# Exploring a nanobody interface with a bacterial HPt domain protein

The target is a bacterial HPt domain-containing protein.

Target sequence: MIDWRRVNELKDEIGEEDFGEVAEIFLEEVDEVIARLRSSPDPALYEQDMHFLKGSALNLGFRGLSEICGQNETDAANGQGHQIQLEPVFTTYEQSKLEFMTKC

Starting nanobody, numbered sequentially rather than by an antibody scheme: QLQLQESGPGLVKPSETLSLTCTVSGGYINLVVGYWGWIRQPPGKGLEWIGHIDYEGSPKYNPSLENRVTISVDTSKNQFSLKLSSVTAADTAVYYCARVRRVSLIFDHRGQGTLVTVSS

Structure prediction before any mutation:
Amino acid sequence: MIDWRRVNELKDEIGEEDFGEVAEIFLEEVDEVIARLRSSPDPALYEQDMHFLKGSALNLGFRGLSEICGQNETDAANGQGHQIQLEPVFTTYEQSKLEFMTKC
Amino acid sequence: QLQLQESGPGLVKPSETLSLTCTVSGGYINLVVGYWGWIRQPPGKGLEWIGHIDYEGSPKYNPSLENRVTISVDTSKNQFSLKLSSVTAADTAVYYCARVRRVSLIFDHRGQGTLVTVSS
């Protein structure tokens, strides 16, 4: 779920303190979007929400989340938004976040 | 910690373009999510949102200014910028750059501000 090569590469590039700040901000922003998707899902917003989640996840090595959201973004853009299941997004994010927080 | 600092000319002539740069330190524009934005406060008035941009270069602008404003990002310099064309005395204000949270739209990190005066 996590691309640990990417995570460790980023830590080395920017340093532990800066990485911690970036990771904290990433988790706060993604938590807000996930919470809104869980409590008030709006299919009209799926394309842009999946785009945001895909890009944010890719930046921080959350590869599993980025892949799922990338497929969902494509489906939404092609008029297939009704097929999108949000539970895999939620499950993948929570599993990835737990793995990330445990090993960081 | 994430810090933002405005830079640019403090005096701009009417009809010219106001140009400001925000330098980000303690974080990275392409790695920090949310929006990067500009707000201003004219003398004796409240804060006015100018616009914001994500790290991919997708902007949103205040409709009252959208015909004159350009916001851009330079991830290689860890900077984002504001250009406001055809300025008048009404554009005199303290200009702030800020990080804007994506969902709540709160400005959770703001620069100290820079006064830009539009005068002959």
């Amino acid at each position: 779920m996590i691309d640990w090569r990417r995570v460790n590469e980023l830590k080395d590039e920017i340093g532990e303190e800066d990485f911690g700040e970036v990771a904290e901000i990433f988790l706060e922003e993604v938590d807000e979007v996930i919470a809104r998707l869980r409590s008030s899902p709006d299919p009209a917003l799926y394309e842009q929400d999946m785009h945001f989640l895909k890009g944010s996840a890719l930046n921080l090595g959350f590869r599993g989340l980025s892949e799922i959201c990338g497929q969902n973004e494509t489906d939404a853009a092609n008029g297939q938004g009704h097929q999108i299941q949000l539970e895999p997004v939620f499950t993948t994010y929570e599993q990835s976040k737990l793995e990330f927080m445990t090993k960081c | 910690q994430l810090q933002l600092q405005e830079s640019g000319p403090g005096l701009v002539k009417p009809s010219e373009t106001l140009s400001l740069t925000c330098t980000v330190s303690g974080g990275y524009i392409n790695l920090v999510v949310g929006y990067w934005g500009w707000i201003r406060q004219p003398p004796g008035k409240g804060l006015e949102w100018i616009g914001h941009i994500d790290y991919e270069g997708s902007p949103k602008y205040n409709p009252s200014l959208e015909n004159r404003v350009t916001i851009s990002v330079d991830t290689s310099k860890n900077q984002f910028s504001l250009k406001l064309s055809s300025v008048t005395a009404a554009d005199t204000a303290v200009y702030y750059c800020a990080r804007v949270r994506r969902v709540s739209l709160i400005f959770d990190h703001r620069g100290q501000g820079t006064l830009v005066t539009v005068s002959s």

All structures and binding outcomes here are computed predictions that only experiments could confirm.

## 1. R99H

R99, in the binder's CDR3 loop, forms a salt bridge with target E29. What would you expect from changing it to histidine?

Result: A large decline in predicted binding.

The variant cannot be placed on the target with confidence. Histidine is shorter than arginine and mostly neutral, so it probably cannot maintain the salt bridge. The starting design remains the parent, the best design so far.

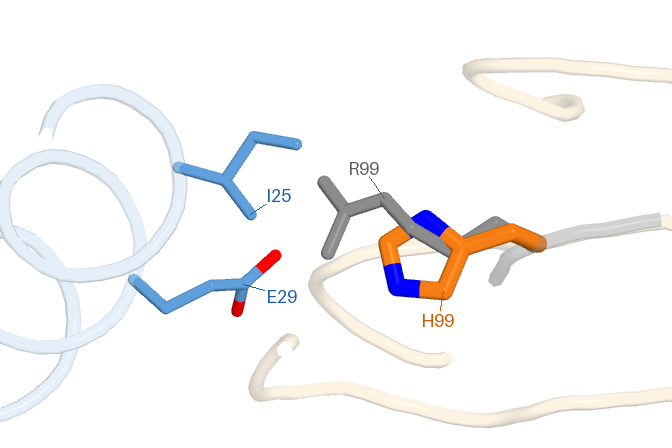
R99H overlaid on the parent's pose near target I25 and E29, with the old side chain gray, the new one orange and target residues blue. Each close-up shows one of several predicted models, with close polar atoms joined by dashes; the text counts only contacts that most of the models share.

## 2. R101Y

Another CDR3 arginine, R101, makes salt bridges with target E28 and E32. Is binding preserved, improved or reduced with tyrosine here?

Result: Predicted binding is reduced, and the parent stays.

No reliable pose emerges. Tyrosine offers a ring and a hydroxyl, but these glutamates likely favor a positive charge.

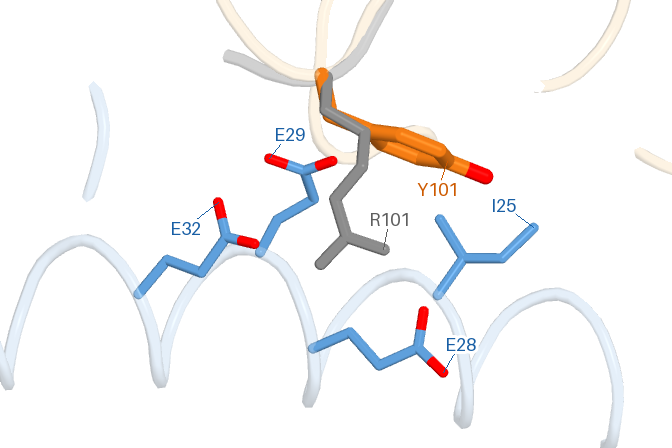
R101Y overlaid on the parent's pose, with target I25, E28, E29 and E32.

## 3. K60Y

K60, in the binder's CDR2, has no steady contact with the target. Does K60Y strengthen or weaken the complex?

Result: It weakens the modelled complex, so lysine stays.

The binder's placement becomes uncertain. Direct contacts do not explain this, though an effect on loop shape or overall charge is possible.

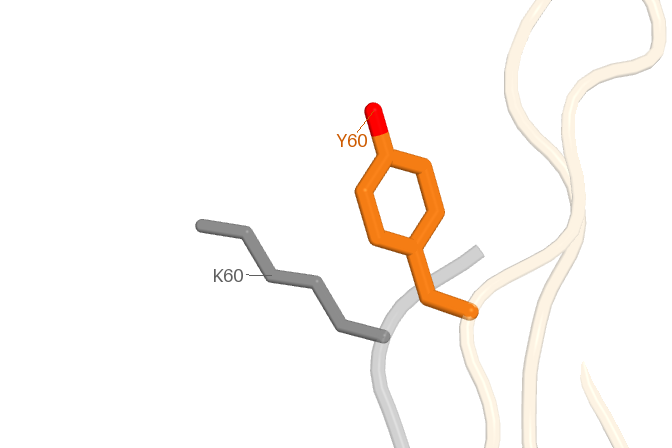
K60Y, with no target residue close enough to draw.

## 4. Y28M

In the binder's CDR1, Y28 rests against target I14 and D18. Methionine here: good idea or bad idea?

Result: Good idea, as predicted affinity rises. This variant becomes the parent.

M28 keeps the contact with I14 but not D18. Elsewhere, binder V33 leaves target S56, and binder E56 loses its hydrogen bond to target H51. The contacts alone do not explain the gain, but a flexible, nonpolar chain may fit against I14 better than a bulky ring.

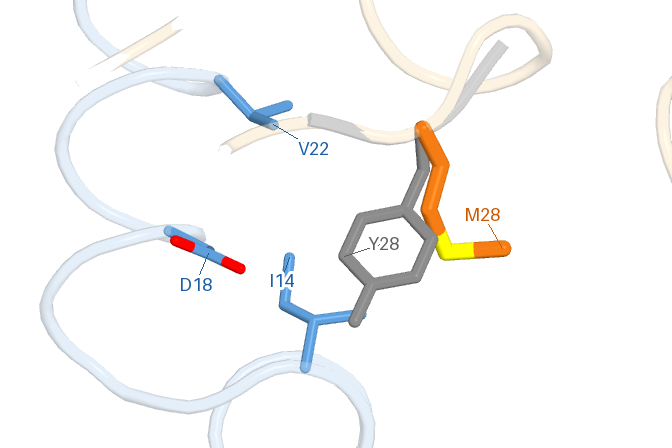
Y28M beside target I14, D18 and V22.

## 5. G34F

G34, also in CDR1, has no side chain and makes no lasting target contact. What would you anticipate from phenylalanine in its place?

Result: A large predicted improvement, and G34F joins the parent.

F34 lies against target I25, and the pose shifts. Binder V32 moves from I25 to target F52 and G55 and gains a backbone hydrogen bond to N59. Target E29 loses both its contact with binder V33 and its salt bridge with binder R99. The gain plausibly comes from covering hydrophobic I25 with a ring while V32 settles into a new site.

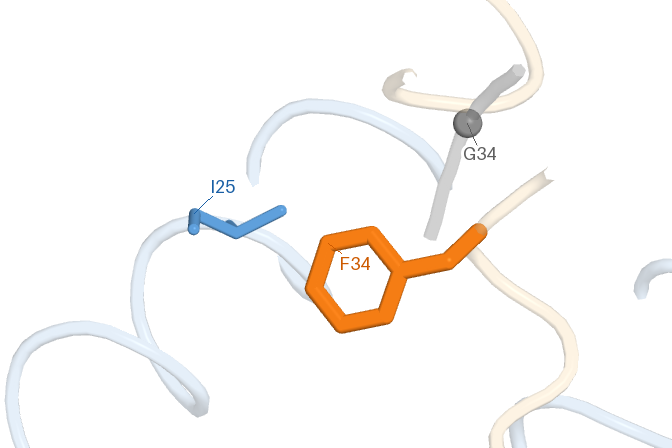
G34F beside target I25.

## 6. M28L and V100I

Binder M28 now touches target E13 and I14, while V100 in CDR3 has no consistent target partner. Do M28L and V100I together preserve, improve or reduce binding?

Result: Computed binding improves, and both changes carry forward.

L28 touches the same residues, I100 still has no steady contact, and binder V33 regains target E29. Leucine may fit more snugly, or isoleucine may support CDR3, but neither can be credited alone.

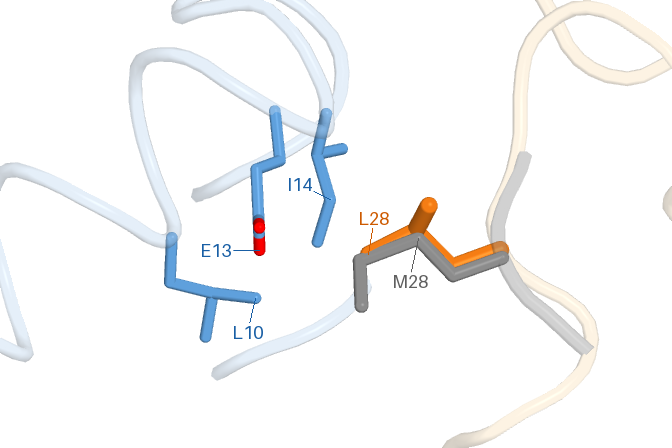
M28L with target L10, E13 and I14.

## 7. F34M

The ring of binder F34 covers target I25. Does swapping it for methionine make the complex stronger or weaker?

Result: Much weaker, by prediction. The parent keeps F34.

M34 still reaches I25, but binder L31 loses contact with target N59. A broad, rigid ring may brace CDR1 in a way that a flexible chain cannot.

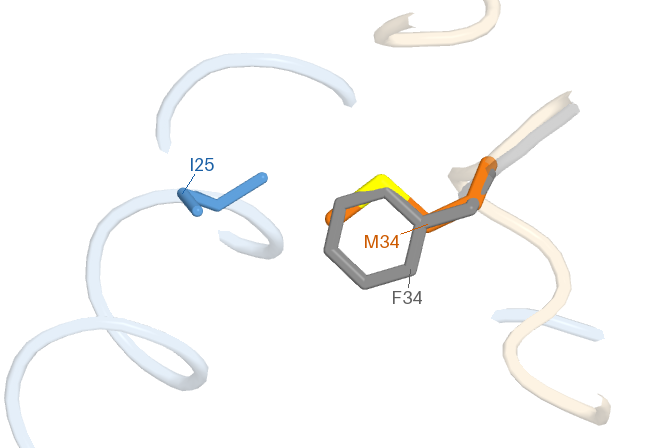
F34M next to target I25.

## 8. P59A

Binder P59 sits in CDR2 without any stable target contact. Is alanine here a good idea or a bad one?

Result: Neither, really. Predicted binding holds about steady, and the parent is kept.

A59 also finds no steady partner, and proline's rigidity appears to matter little here.

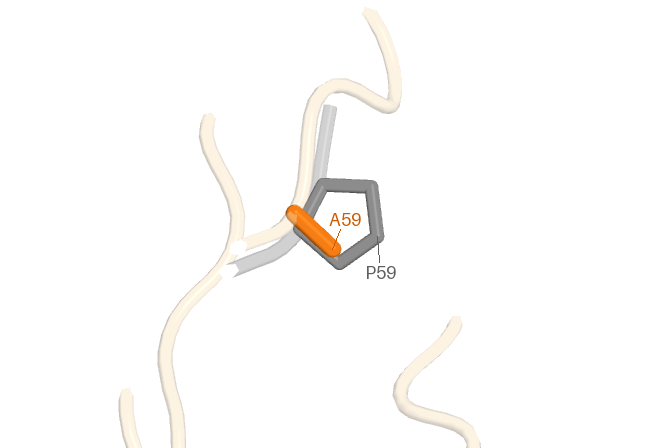
P59A, with no target residue near enough to show.

## 9. R101L

In the current parent, binder R101 lies along target I25 and forms a salt bridge with E28. If you tried leucine, what would you expect?

Result: A steep decline in predicted binding, so R101 stays.

The variant has no convincing pose. Leucine could supply nonpolar surface for I25 but, like tyrosine earlier, lacks a charge to pair with E28. That shared loss is the likely problem.

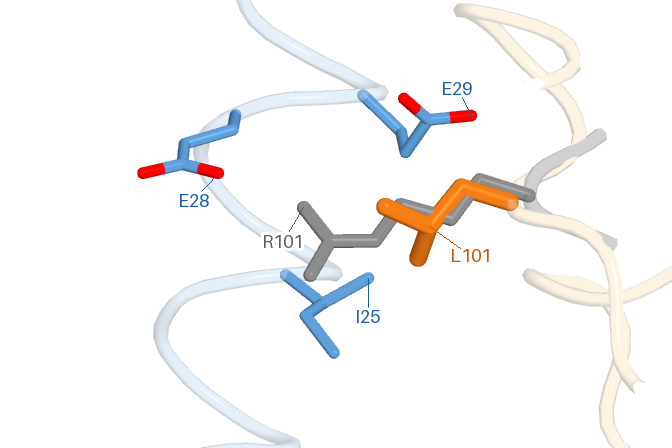
R101L overlaid on the parent's pose, with target I25, E28 and E29.

## 10. R102W

R102 in CDR3 leans on target F52 and makes a backbone hydrogen bond to E29. Is binding preserved, improved or reduced following R102W?

Result: Reduced, in the prediction. The change is dropped.

W102 keeps both interactions, while binder V33 loses touch with target E29. The bulky indole may nudge the neighboring packing out of place.

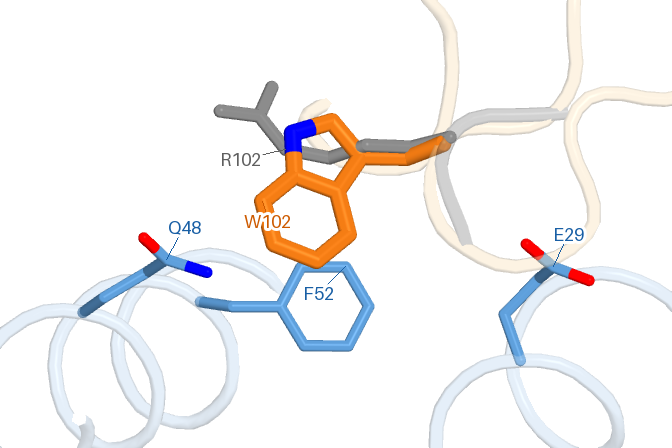
R102W with target E29, Q48 and F52.

## 11. E56Q

Binder E56, in CDR2, only grazes target H51. Does glutamine here strengthen or weaken the complex?

Result: It greatly weakens the predicted complex, and E56 stays.

Q56 grazes H51 too, so the contacts offer no explanation. Glutamine is similar in shape but neutral, which suggests that the negative charge matters.

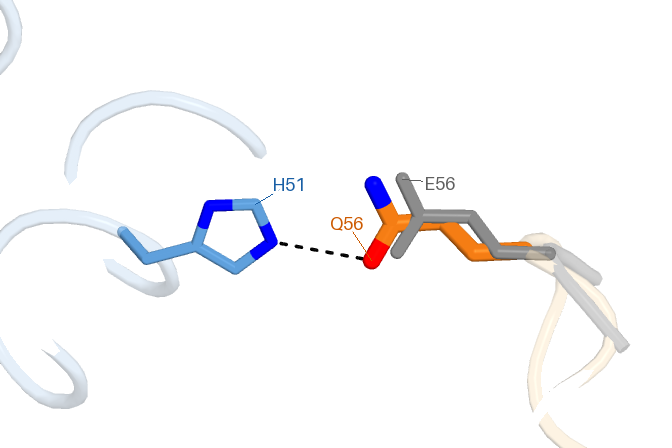
E56Q near target H51.

## 12. V33P

Binder V33, in CDR1, nestles against target F26, E29 and F52. How about proline: good idea or bad?

Result: Bad idea, as computed binding drops. The parent keeps valine.

P33 holds on to F26 and E29 but loses F52, while binder V32 picks up target S56. Proline restricts the backbone and may bend the loop into a less suitable shape.

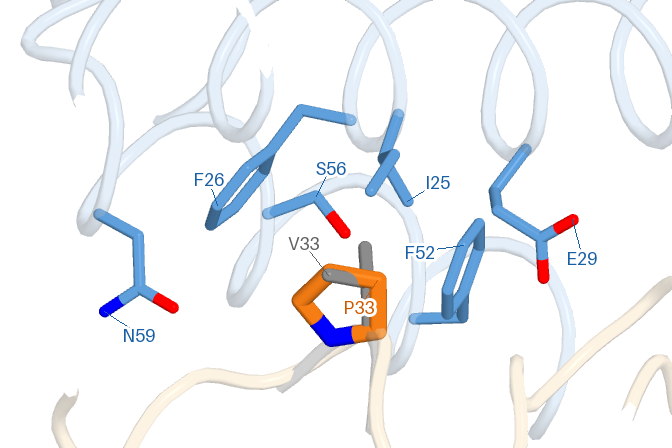
V33P among target I25, F26, E29, F52, S56 and N59.

## 13. V33F

Binder V33 again starts against target F26, E29 and F52. What outcome would you anticipate from phenylalanine?

Result: Essentially no change in predicted binding, so the parent stands.

F33 keeps those partners and adds target V22, I25, S56 and L60. Binder L31 trades target F26 for V22, and binder R99 gains a salt bridge with target E21. The cost of accommodating the ring may cancel the benefit of the added contacts.

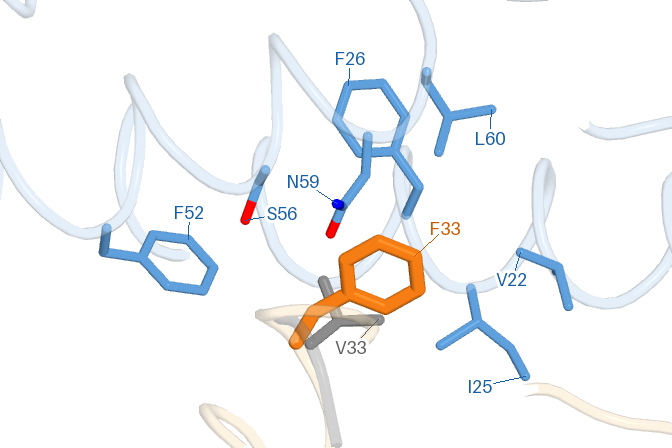
V33F among target V22, I25, F26, F52, S56, N59 and L60.

## 14. E56N

Back in CDR2, binder E56 just brushes target H51. Does asparagine preserve, improve or reduce binding?

Result: Predicted binding is sharply reduced, and the parent is unchanged.

No dependable pose is found. Asparagine and glutamine both remove the charge, so a longer-range electrostatic role for E56 is plausible, though unproven.

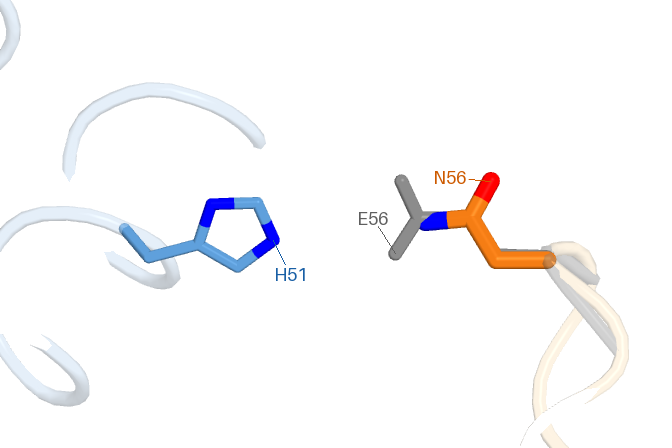
E56N overlaid on the parent's pose near target H51.

## 15. L31Q

L31 in CDR1 tucks against target F26 and N59. Does L31Q tighten or loosen the complex?

Result: It loosens the modelled complex greatly, so leucine stays.

The binder no longer settles into a clear position. Burying a polar amide beside the F26 ring is probably costly.

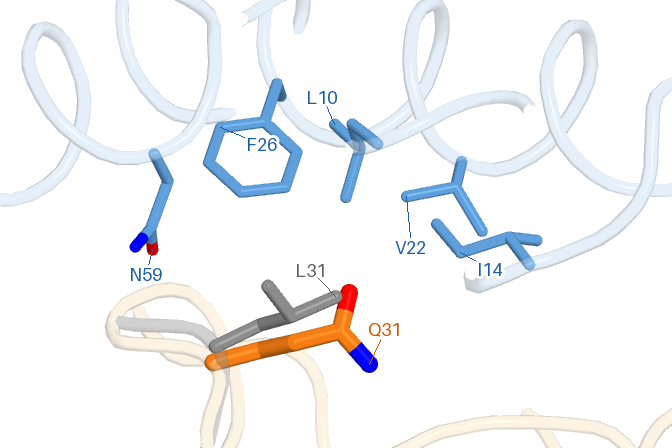
L31Q overlaid on the parent's pose, with target L10, I14, V22, F26 and N59.

## 16. L31F

The same binder leucine, touching target F26 and N59, now becomes phenylalanine. Good idea or bad idea for binding?

Result: Bad idea, since predicted affinity falls. The parent keeps L31.

F31 retains both partners and also reaches target L10 and V22, but binder V32 loses its packing against target N59. The site seems to favor a nonpolar side chain, with a ring perhaps large enough to displace its neighbor.

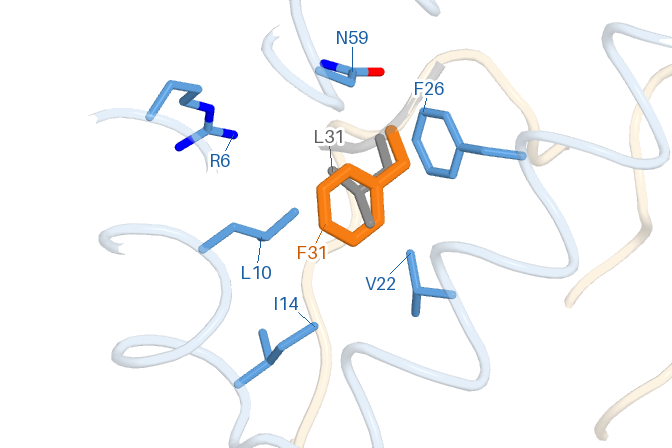
L31F with target R6, L10, I14, V22, F26 and N59.

## What this target wants from a binder

The best design is variant 6, which carries Y28L, G34F and V100I relative to the start. It has a confidently modelled interface and is predicted to bind far better than the starting nanobody.

Final sequence: QLQLQESGPGLVKPSETLSLTCTVSGGLINLVVFYWGWIRQPPGKGLEWIGHIDYEGSPKYNPSLENRVTISVDTSKNQFSLKLSSVTAADTAVYYCARIRRVSLIFDHRGQGTLVTVSS

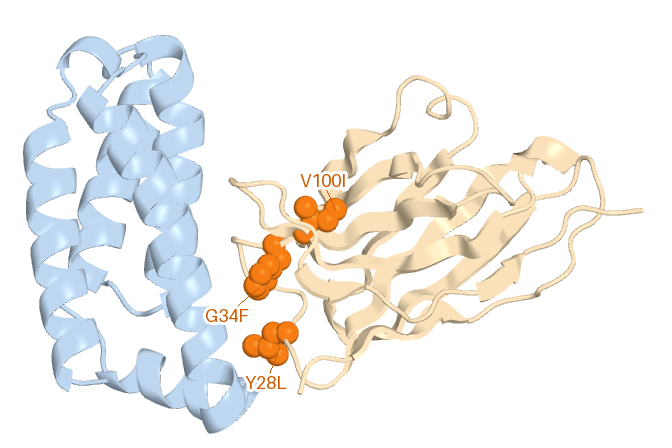
The final complex, with the target pale blue, the binder pale orange and side chains that differ from the start as orange spheres.

The predictions favor a hydrophobic CDR1 fitted to the target's helices: L28 against E13 and I14, L31 against F26 and N59, and aromatic F34 over I25. Binder V32 and V33 both meet target F52, and V32 adds a backbone hydrogen bond to N59. Position 33 tolerates phenylalanine without a clear gain.

In CDR3, they favor positively charged R101 beside target E28. Binder R102, V103 and S104 make backbone hydrogen bonds to target E29, and V103 also rests on target E32, V33 and F52. In CDR2, they favor acidic E56 despite its marginal contact.

The changes to avoid, by these predictions, are neutral replacements at binder positions 56 and 101, a polar or bulky residue at 31, proline at 33, methionine at 34 and tryptophan at 102. R99 and K60 also look worth keeping, although both are tested only in the starting design and neither makes a steady target contact in the final one.